Engineer: The target is the ribonuclease VapC from Spirochaetales: MEYLCDTNVVGELMRREPDPRLLQWFRTMDRVFISVITVEETLFGLRRKGLVHKEAWFRRFLLGAAEVVPVDGETAAWAGERRGEHAAAGMTRTQADALIAACAWRRGLVVATRNVRDFEGYGLPVFNPFDQR

The starting design is a nanobody, numbered sequentially rather than by an antibody scheme: QVQLQESGGGLVQPGGSLRLSCAASGFVSSIYAYRWYRQAPGEEREFVAFINVDSGKTNYADSVKGRFTISRDNGKNTLYLQMNSLKPEDTAVYFCVALTYDLEFSWGQGTQVTVSS

How does it sit?

Analyst: Every structure and binding outcome here is a prediction from modeled complexes, with nothing measured. The nanobody covers a largely helical surface. In CDR3, Leu103 lies among target Leu13, Leu23, Phe26 and Trp57, while Phe105 covers target Trp57, Arg60, Phe61, Gly64 and Ala65. Binder Tyr32 and Tyr101 flank target Arg27, and binder Phe50 and Asn59 meet target Asp30. The nanobody's Arg35 and Arg45 hydrogen-bond to target backbone.

Engineer: Do leucine in place of Tyr101 and isoleucine in place of Leu103 give better predicted affinity?

Analyst: No, poorer. Leu101 still meets target Arg27, but Ile103 loses target Leu13 and Trp57's side chain, and binder Arg45 lets go of the target. Isoleucine branches closer to the backbone and may fit less well, though either mutation could be responsible.

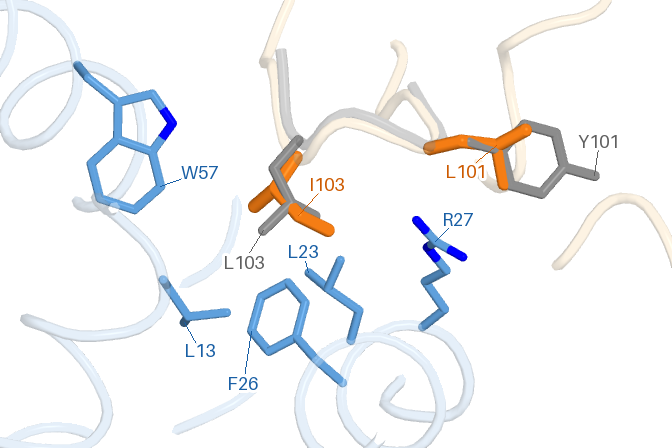
Isoleucine at 103 and leucine at 101 near target Leu13, Phe26, Arg27 and Trp57, with old side chains gray, new ones orange and target residues blue. The close-ups each come from a single predicted structure, whose polar contacts are dashed; the discussion ignores those that don't recur across predictions.

Engineer: True or false: threonine in place of Val28, leucine in place of Val53 and isoleucine in place of Val97 loosen predicted binding.

Analyst: False; it tightens, and this becomes the current lead. Binder positions 28 and 53 stay off the target. Val97 only grazed target Gly64, whereas the longer isoleucine rests against it, although binder Tyr37 loses that contact. Better filling beside the glycine is a plausible cause, but it isn't isolated.

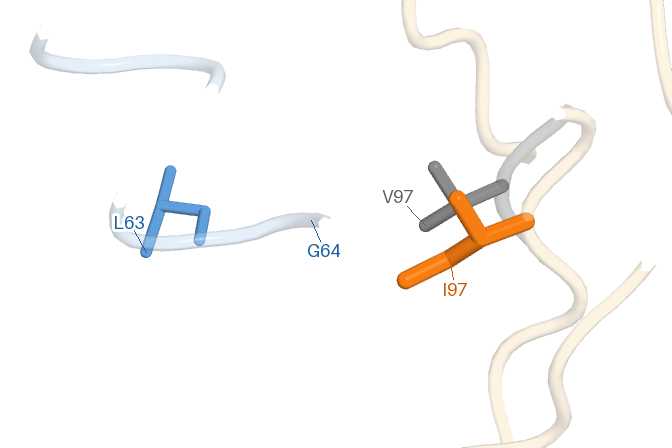
Isoleucine in place of Val97 beside target Leu63 and Gly64.

Engineer: Consider histidine in place of Leu103 with methionine in place of Phe105. Do they raise, lower or preserve predicted binding?

Analyst: They lower it. His103 adds target Pro18 but brings a polar ring into greasy surroundings. Met105 keeps target Trp57, Arg60 and Phe61 while losing Gly64 and Ala65, suggesting that a flexible chain covers less than the flat ring.

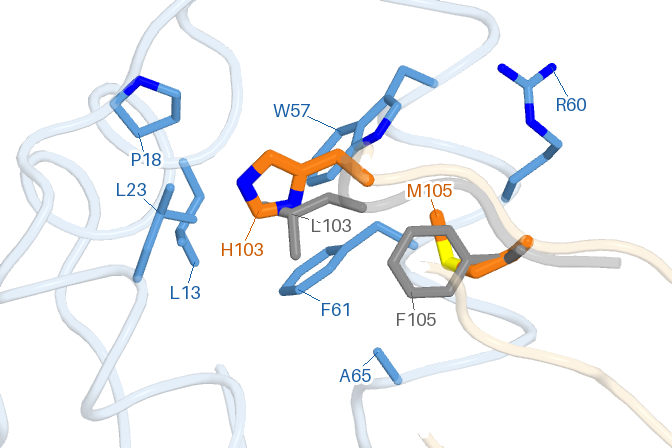
Histidine at 103 and methionine at 105 near target Pro18, Trp57, Phe61 and Ala65.

Engineer: How should isoleucine in place of Arg35 with phenylalanine in place of Leu103 rank against the current lead?

Analyst: Far below it in predicted binding. Phe103 keeps the leucine's contacts and reaches target Leu13. Ile35 still touches target Gly64, but cannot make arginine's hydrogen bonds to the backbone of Asp30, Gly64 and Ala65. That loss is the likelier cause, though the larger ring may also cost something.

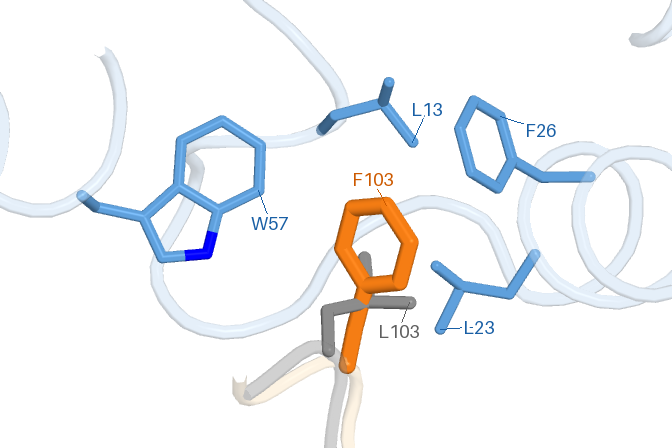
Phenylalanine in place of Leu103 among target Leu13, Leu23, Phe26 and Trp57.

Engineer: Compare the current lead with a variant carrying lysine in place of Arg35 and asparagine in place of Lys57. Which is predicted to bind more tightly?

Analyst: The variant, so both mutations carry forward. Lys35 keeps the hydrogen bonds to target Asp30 and Gly64, while giving up arginine's other contacts. Binder Lys57 only brushed target Thr28, and asparagine stays clear. These contacts don't explain the gain.

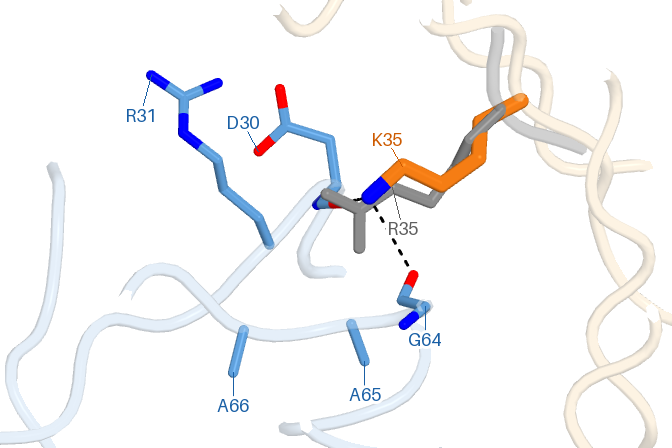
Lysine in place of Arg35 near target Asp30, Arg31, Gly64 and Ala65.

Engineer: With phenylalanine in place of Ile97, arginine in place of Leu103 and glycine in place of Ser106, is the nanobody a weaker or stronger partner?

Analyst: Much weaker, the prediction says. Arg103 hydrogen-bonds to the backbone of target Leu13, Arg15 and Arg16, but leaves Phe26 and puts a charge in a hydrophobic patch. Phe97 still meets target Gly64, Gly106 loses a faint touch on target Arg60, and binder Arg45 loses contacts. The new bonds apparently don't compensate.

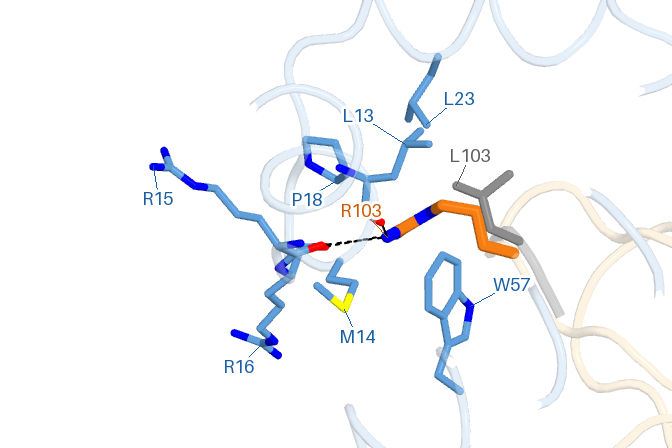
Arginine in place of Leu103 near target Leu13, Arg15, Arg16 and Trp57.

Engineer: Do lysine in place of Tyr32, methionine in place of Lys35 and glycine in place of Asn52 improve predicted affinity?

Analyst: No, it is far poorer, and the model cannot place the binder reliably. In the current lead, Tyr32 leans on target Arg27, Asn52 bonds to that residue's backbone, and Lys35 bonds to target Asp30 and Gly64. Removing those donors while putting a positive charge near an arginine may be too much together.

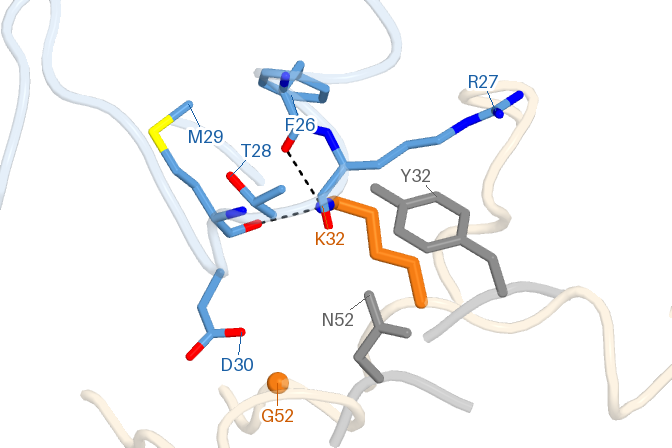
Lysine at 32 and glycine at 52 with target Phe26 through Asp30.

Engineer: True or false: phenylalanine in place of Tyr101 with threonine in place of Leu103 binds less tightly in the model.

Analyst: True, by a wide margin. Phe101 preserves both the backbone bond and the side-chain contact with target Arg27. Thr103 holds target Trp57 but loses Leu13, Leu23 and Phe26. Threonine is probably too short and polar for this patch.

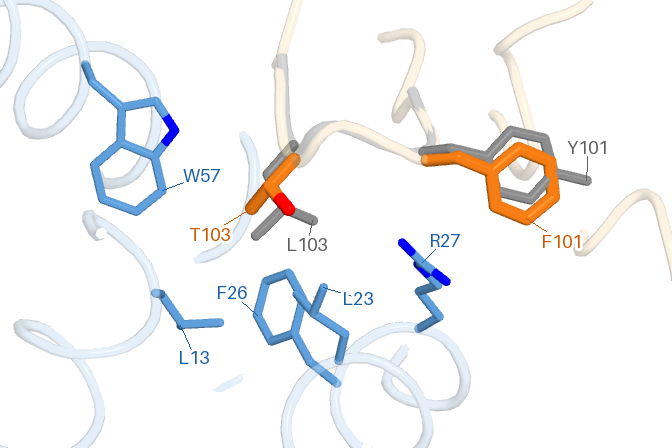
Threonine at 103 and phenylalanine at 101 near target Leu13, Leu23, Phe26 and Arg27.

Engineer: Consider tryptophan in place of Phe50 and tyrosine in place of Glu104. What happens to predicted binding?

Analyst: It is roughly preserved, and the current lead stays. Trp50 adds target Thr28 to Met29 and Asp30. Glu104 hardly reached target Arg60, whereas tyrosine lies against it and forms a hydrogen bond. Both rings seem to fit, yet the extra contact brings no clear gain.

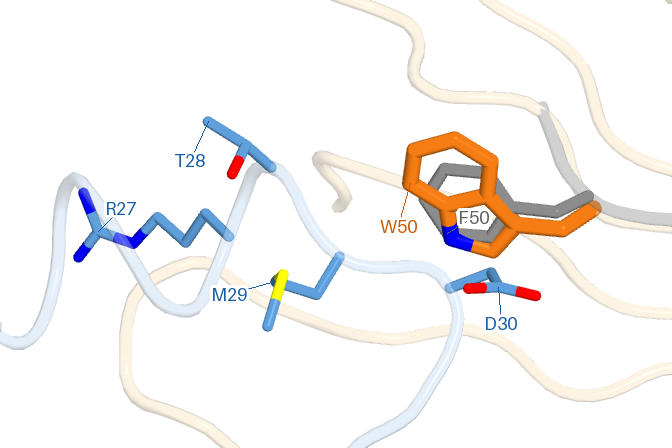
Tryptophan in place of Phe50 beside target Thr28, Met29 and Asp30.

Engineer: Where does arginine in place of Lys35 with valine in place of Ile97 rank?

Analyst: Below the current lead in predicted binding. Arg35 keeps the bonds to target Asp30 and Gly64 and adds contact with Gly64 and Ala65. Val97 pulls back from target Gly64, and binder Phe47 loses target Asp30. This fits a preference for isoleucine at 97, without proving it.

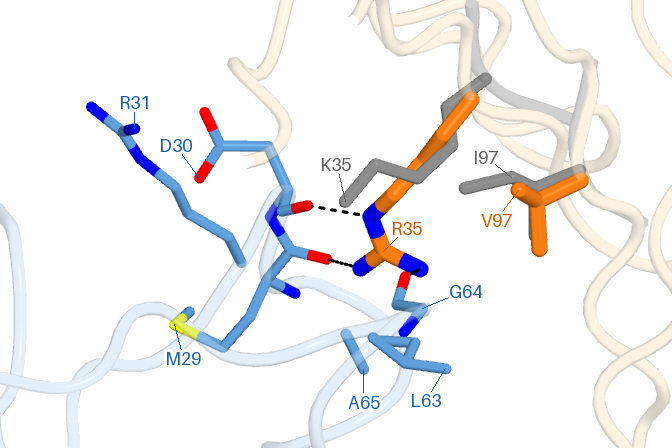
Arginine at 35 and valine at 97 near target Asp30, Gly64 and Ala65.

Engineer: Take aspartate in place of Ile97, serine in place of Leu103 and glycine in place of Ser106. Which should bind more tightly, this variant or the current lead?

Analyst: The current lead is predicted to, by far. The variant has no dependable modeled placement. Presumably serine leaves the patch around target Leu23 and Phe26 unfilled, while aspartate puts a charge where isoleucine met target Gly64. Glycine may also loosen the loop.

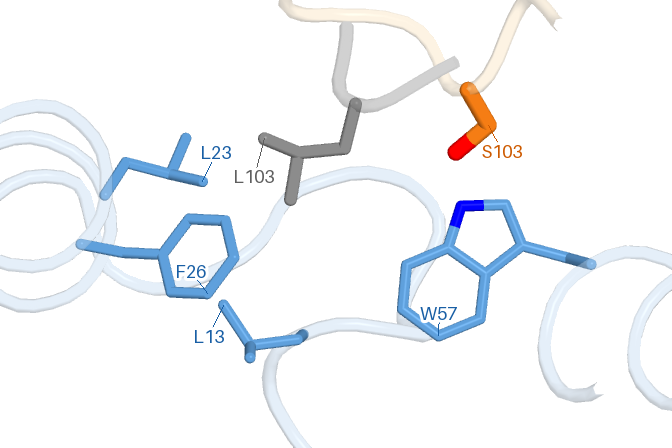
Serine in place of Leu103, laid onto the earlier design's pose, with target Leu13, Leu23, Phe26 and Trp57.

Engineer: Do phenylalanine in place of Tyr32 and arginine in place of Lys35 make a weaker or stronger partner?

Analyst: Weaker, according to the prediction. Phe32 still lies against target Arg27, and Arg35 keeps both backbone bonds while adding target Ala65. Binder Phe47 again loses target Asp30, and Phe105 gains target Gly64. Such small shifts offer no clear explanation.

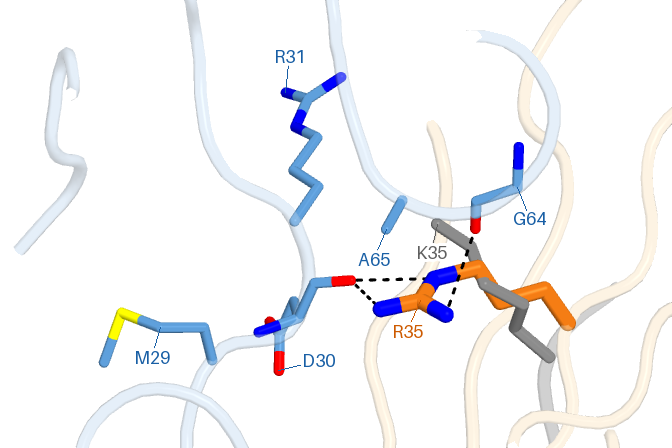
Arginine in place of Lys35 near target Asp30, Gly64 and Ala65.

Engineer: Do asparagine in place of Phe105 and glycine in place of Ser106 give better predicted affinity?

Analyst: No, far poorer, and the binder's placement becomes uncertain. Phe105 had spanned target Phe26, Trp57, Arg60, Phe61 and Ala65, while Ser106 only skimmed Arg60. A small amide probably cannot replace that broad nonpolar surface, though the glycine could contribute.

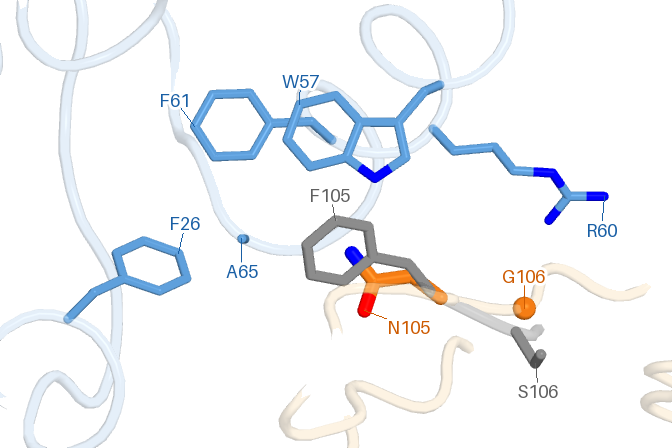
Asparagine at 105 and glycine at 106 with target Phe26, Trp57, Arg60 and Phe61.

Engineer: True or false: histidine in place of Phe50 with aspartate in place of Tyr101 weakens predicted binding.

Analyst: True, greatly. Asp101 forms a salt bridge with target Arg27, but the backbone bond and the ring's contact disappear. His50 loses target Met29, and binder Arg45 and Phe47 also lose contacts. An exposed charge pair seems a poor trade for all that.

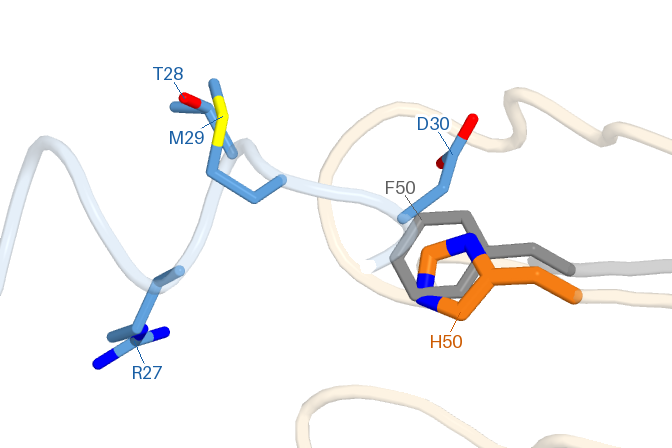
Histidine in place of Phe50 beside target Met29 and Asp30.

Engineer: Consider arginine in place of Lys35 with alanine in place of Leu99. Does predicted binding rise, fall or hold?

Analyst: It rises, making this the current lead. Arg35 bonds to the backbone of target Met29 and Asp30 instead of Asp30 and Gly64, and touches Ala65. Binder Phe47 gains target Arg31, and Phe105 gains target Gly64. Neither residue at 99 contacts the target. Since the same arginine mutation accompanied two losses, alanine may help indirectly, perhaps by making room for its neighbors.

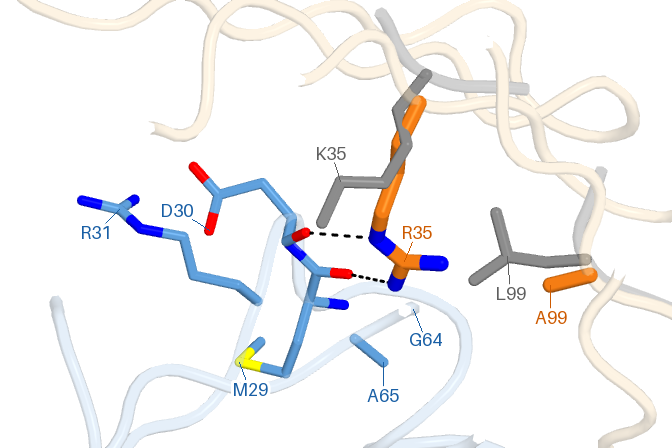
Arginine at 35 and alanine at 99 with target Met29, Asp30, Gly64 and Ala65.

Engineer: How should glutamate in place of Tyr101 with tryptophan in place of Leu103 be ranked?

Analyst: Far below the current lead, as predicted. Glu101 loses the backbone bond to target Arg27 and scarcely reaches it, though binder Asp54 gains a salt bridge there. Trp103 trades target Leu13 for Arg27, and binder Phe105 loses target Phe26. The bulky ring may crowd the patch while the acid covers Arg27 poorly.

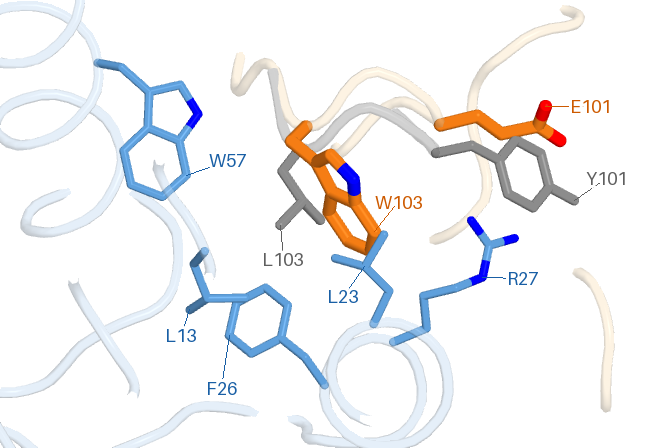
Tryptophan at 103 and glutamate at 101 near target Leu13, Phe26 and Arg27.

Engineer: Compare asparagine in place of both Tyr32 and Tyr101 with the current lead. Which has tighter predicted binding?

Analyst: The current lead. Both asparagines still touch target Arg27, and the backbone bond from 101 survives. The contacts don't explain the drop, though small amides probably cover an arginine less well than aromatic rings.

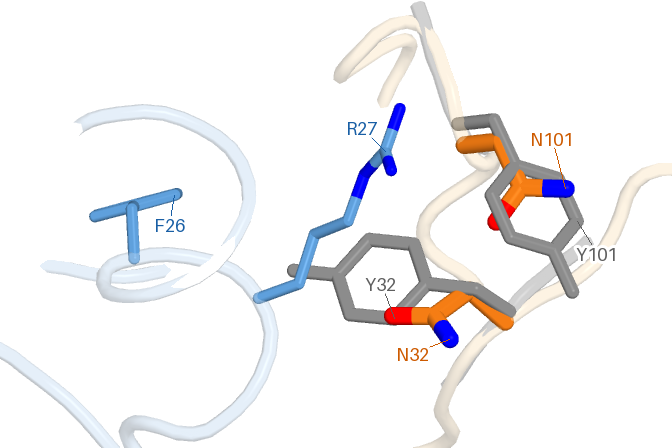
Asparagines at 32 and 101 beside target Phe26 and Arg27.

Engineer: Which design comes out best overall?

Analyst: The one from the step that introduced Ala99: QVQLQESGGGLVQPGGSLRLSCAASGFTSSIYAYRWYRQAPGEEREFVAFINLDSGNTNYADSVKGRFTISRDNGKNTLYLQMNSLKPEDTAVYFCIAATYDLEFSWGQGTQVTVSS

It carries Thr28, Leu53, Asn57, Ile97 and Ala99, with Arg35 restored. Its predicted binding is far better than the starting design's, and its interface is modeled with confidence.

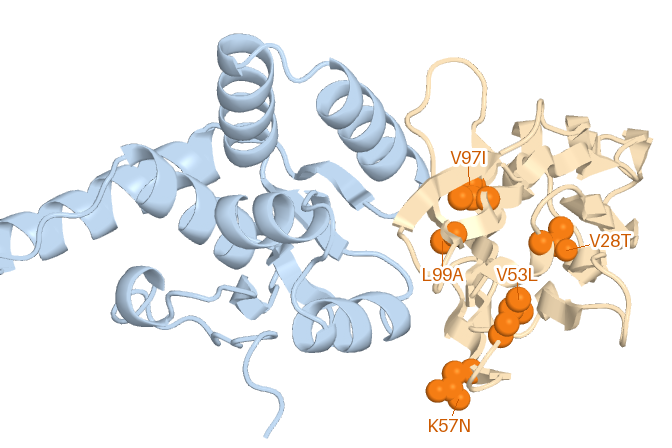
The whole final complex, target pale blue and binder pale orange, with side chains that differ from the start as orange spheres.

Engineer: What does this target want from a binder?

Analyst: The predictions favor leucine at 103 and phenylalanine at 105, covering the hydrophobic patch around target Leu13, Leu23, Phe26, Trp57 and Phe61. They favor tyrosines at 32 and 101 against target Arg27, and an aromatic ring at 50 beside target Met29 and Asp30. Position 35 suits a long, positively charged hydrogen-bond donor, with the choice of arginine or lysine depending on context. Isoleucine at 97 beside target Gly64 and alanine at 99 accompany gains, and binder Arg45, Asn52 and Asn59 supply further hydrogen bonds.

Because the mutations came in groups, individual credit remains an inference. Still, the predictions argue against polar or oversized residues at 103, losing the ring at 105, acids at 101 and nonpolar residues at 35. They also discourage giving up a snug hydrophobic fit for an extra hydrogen bond or salt bridge.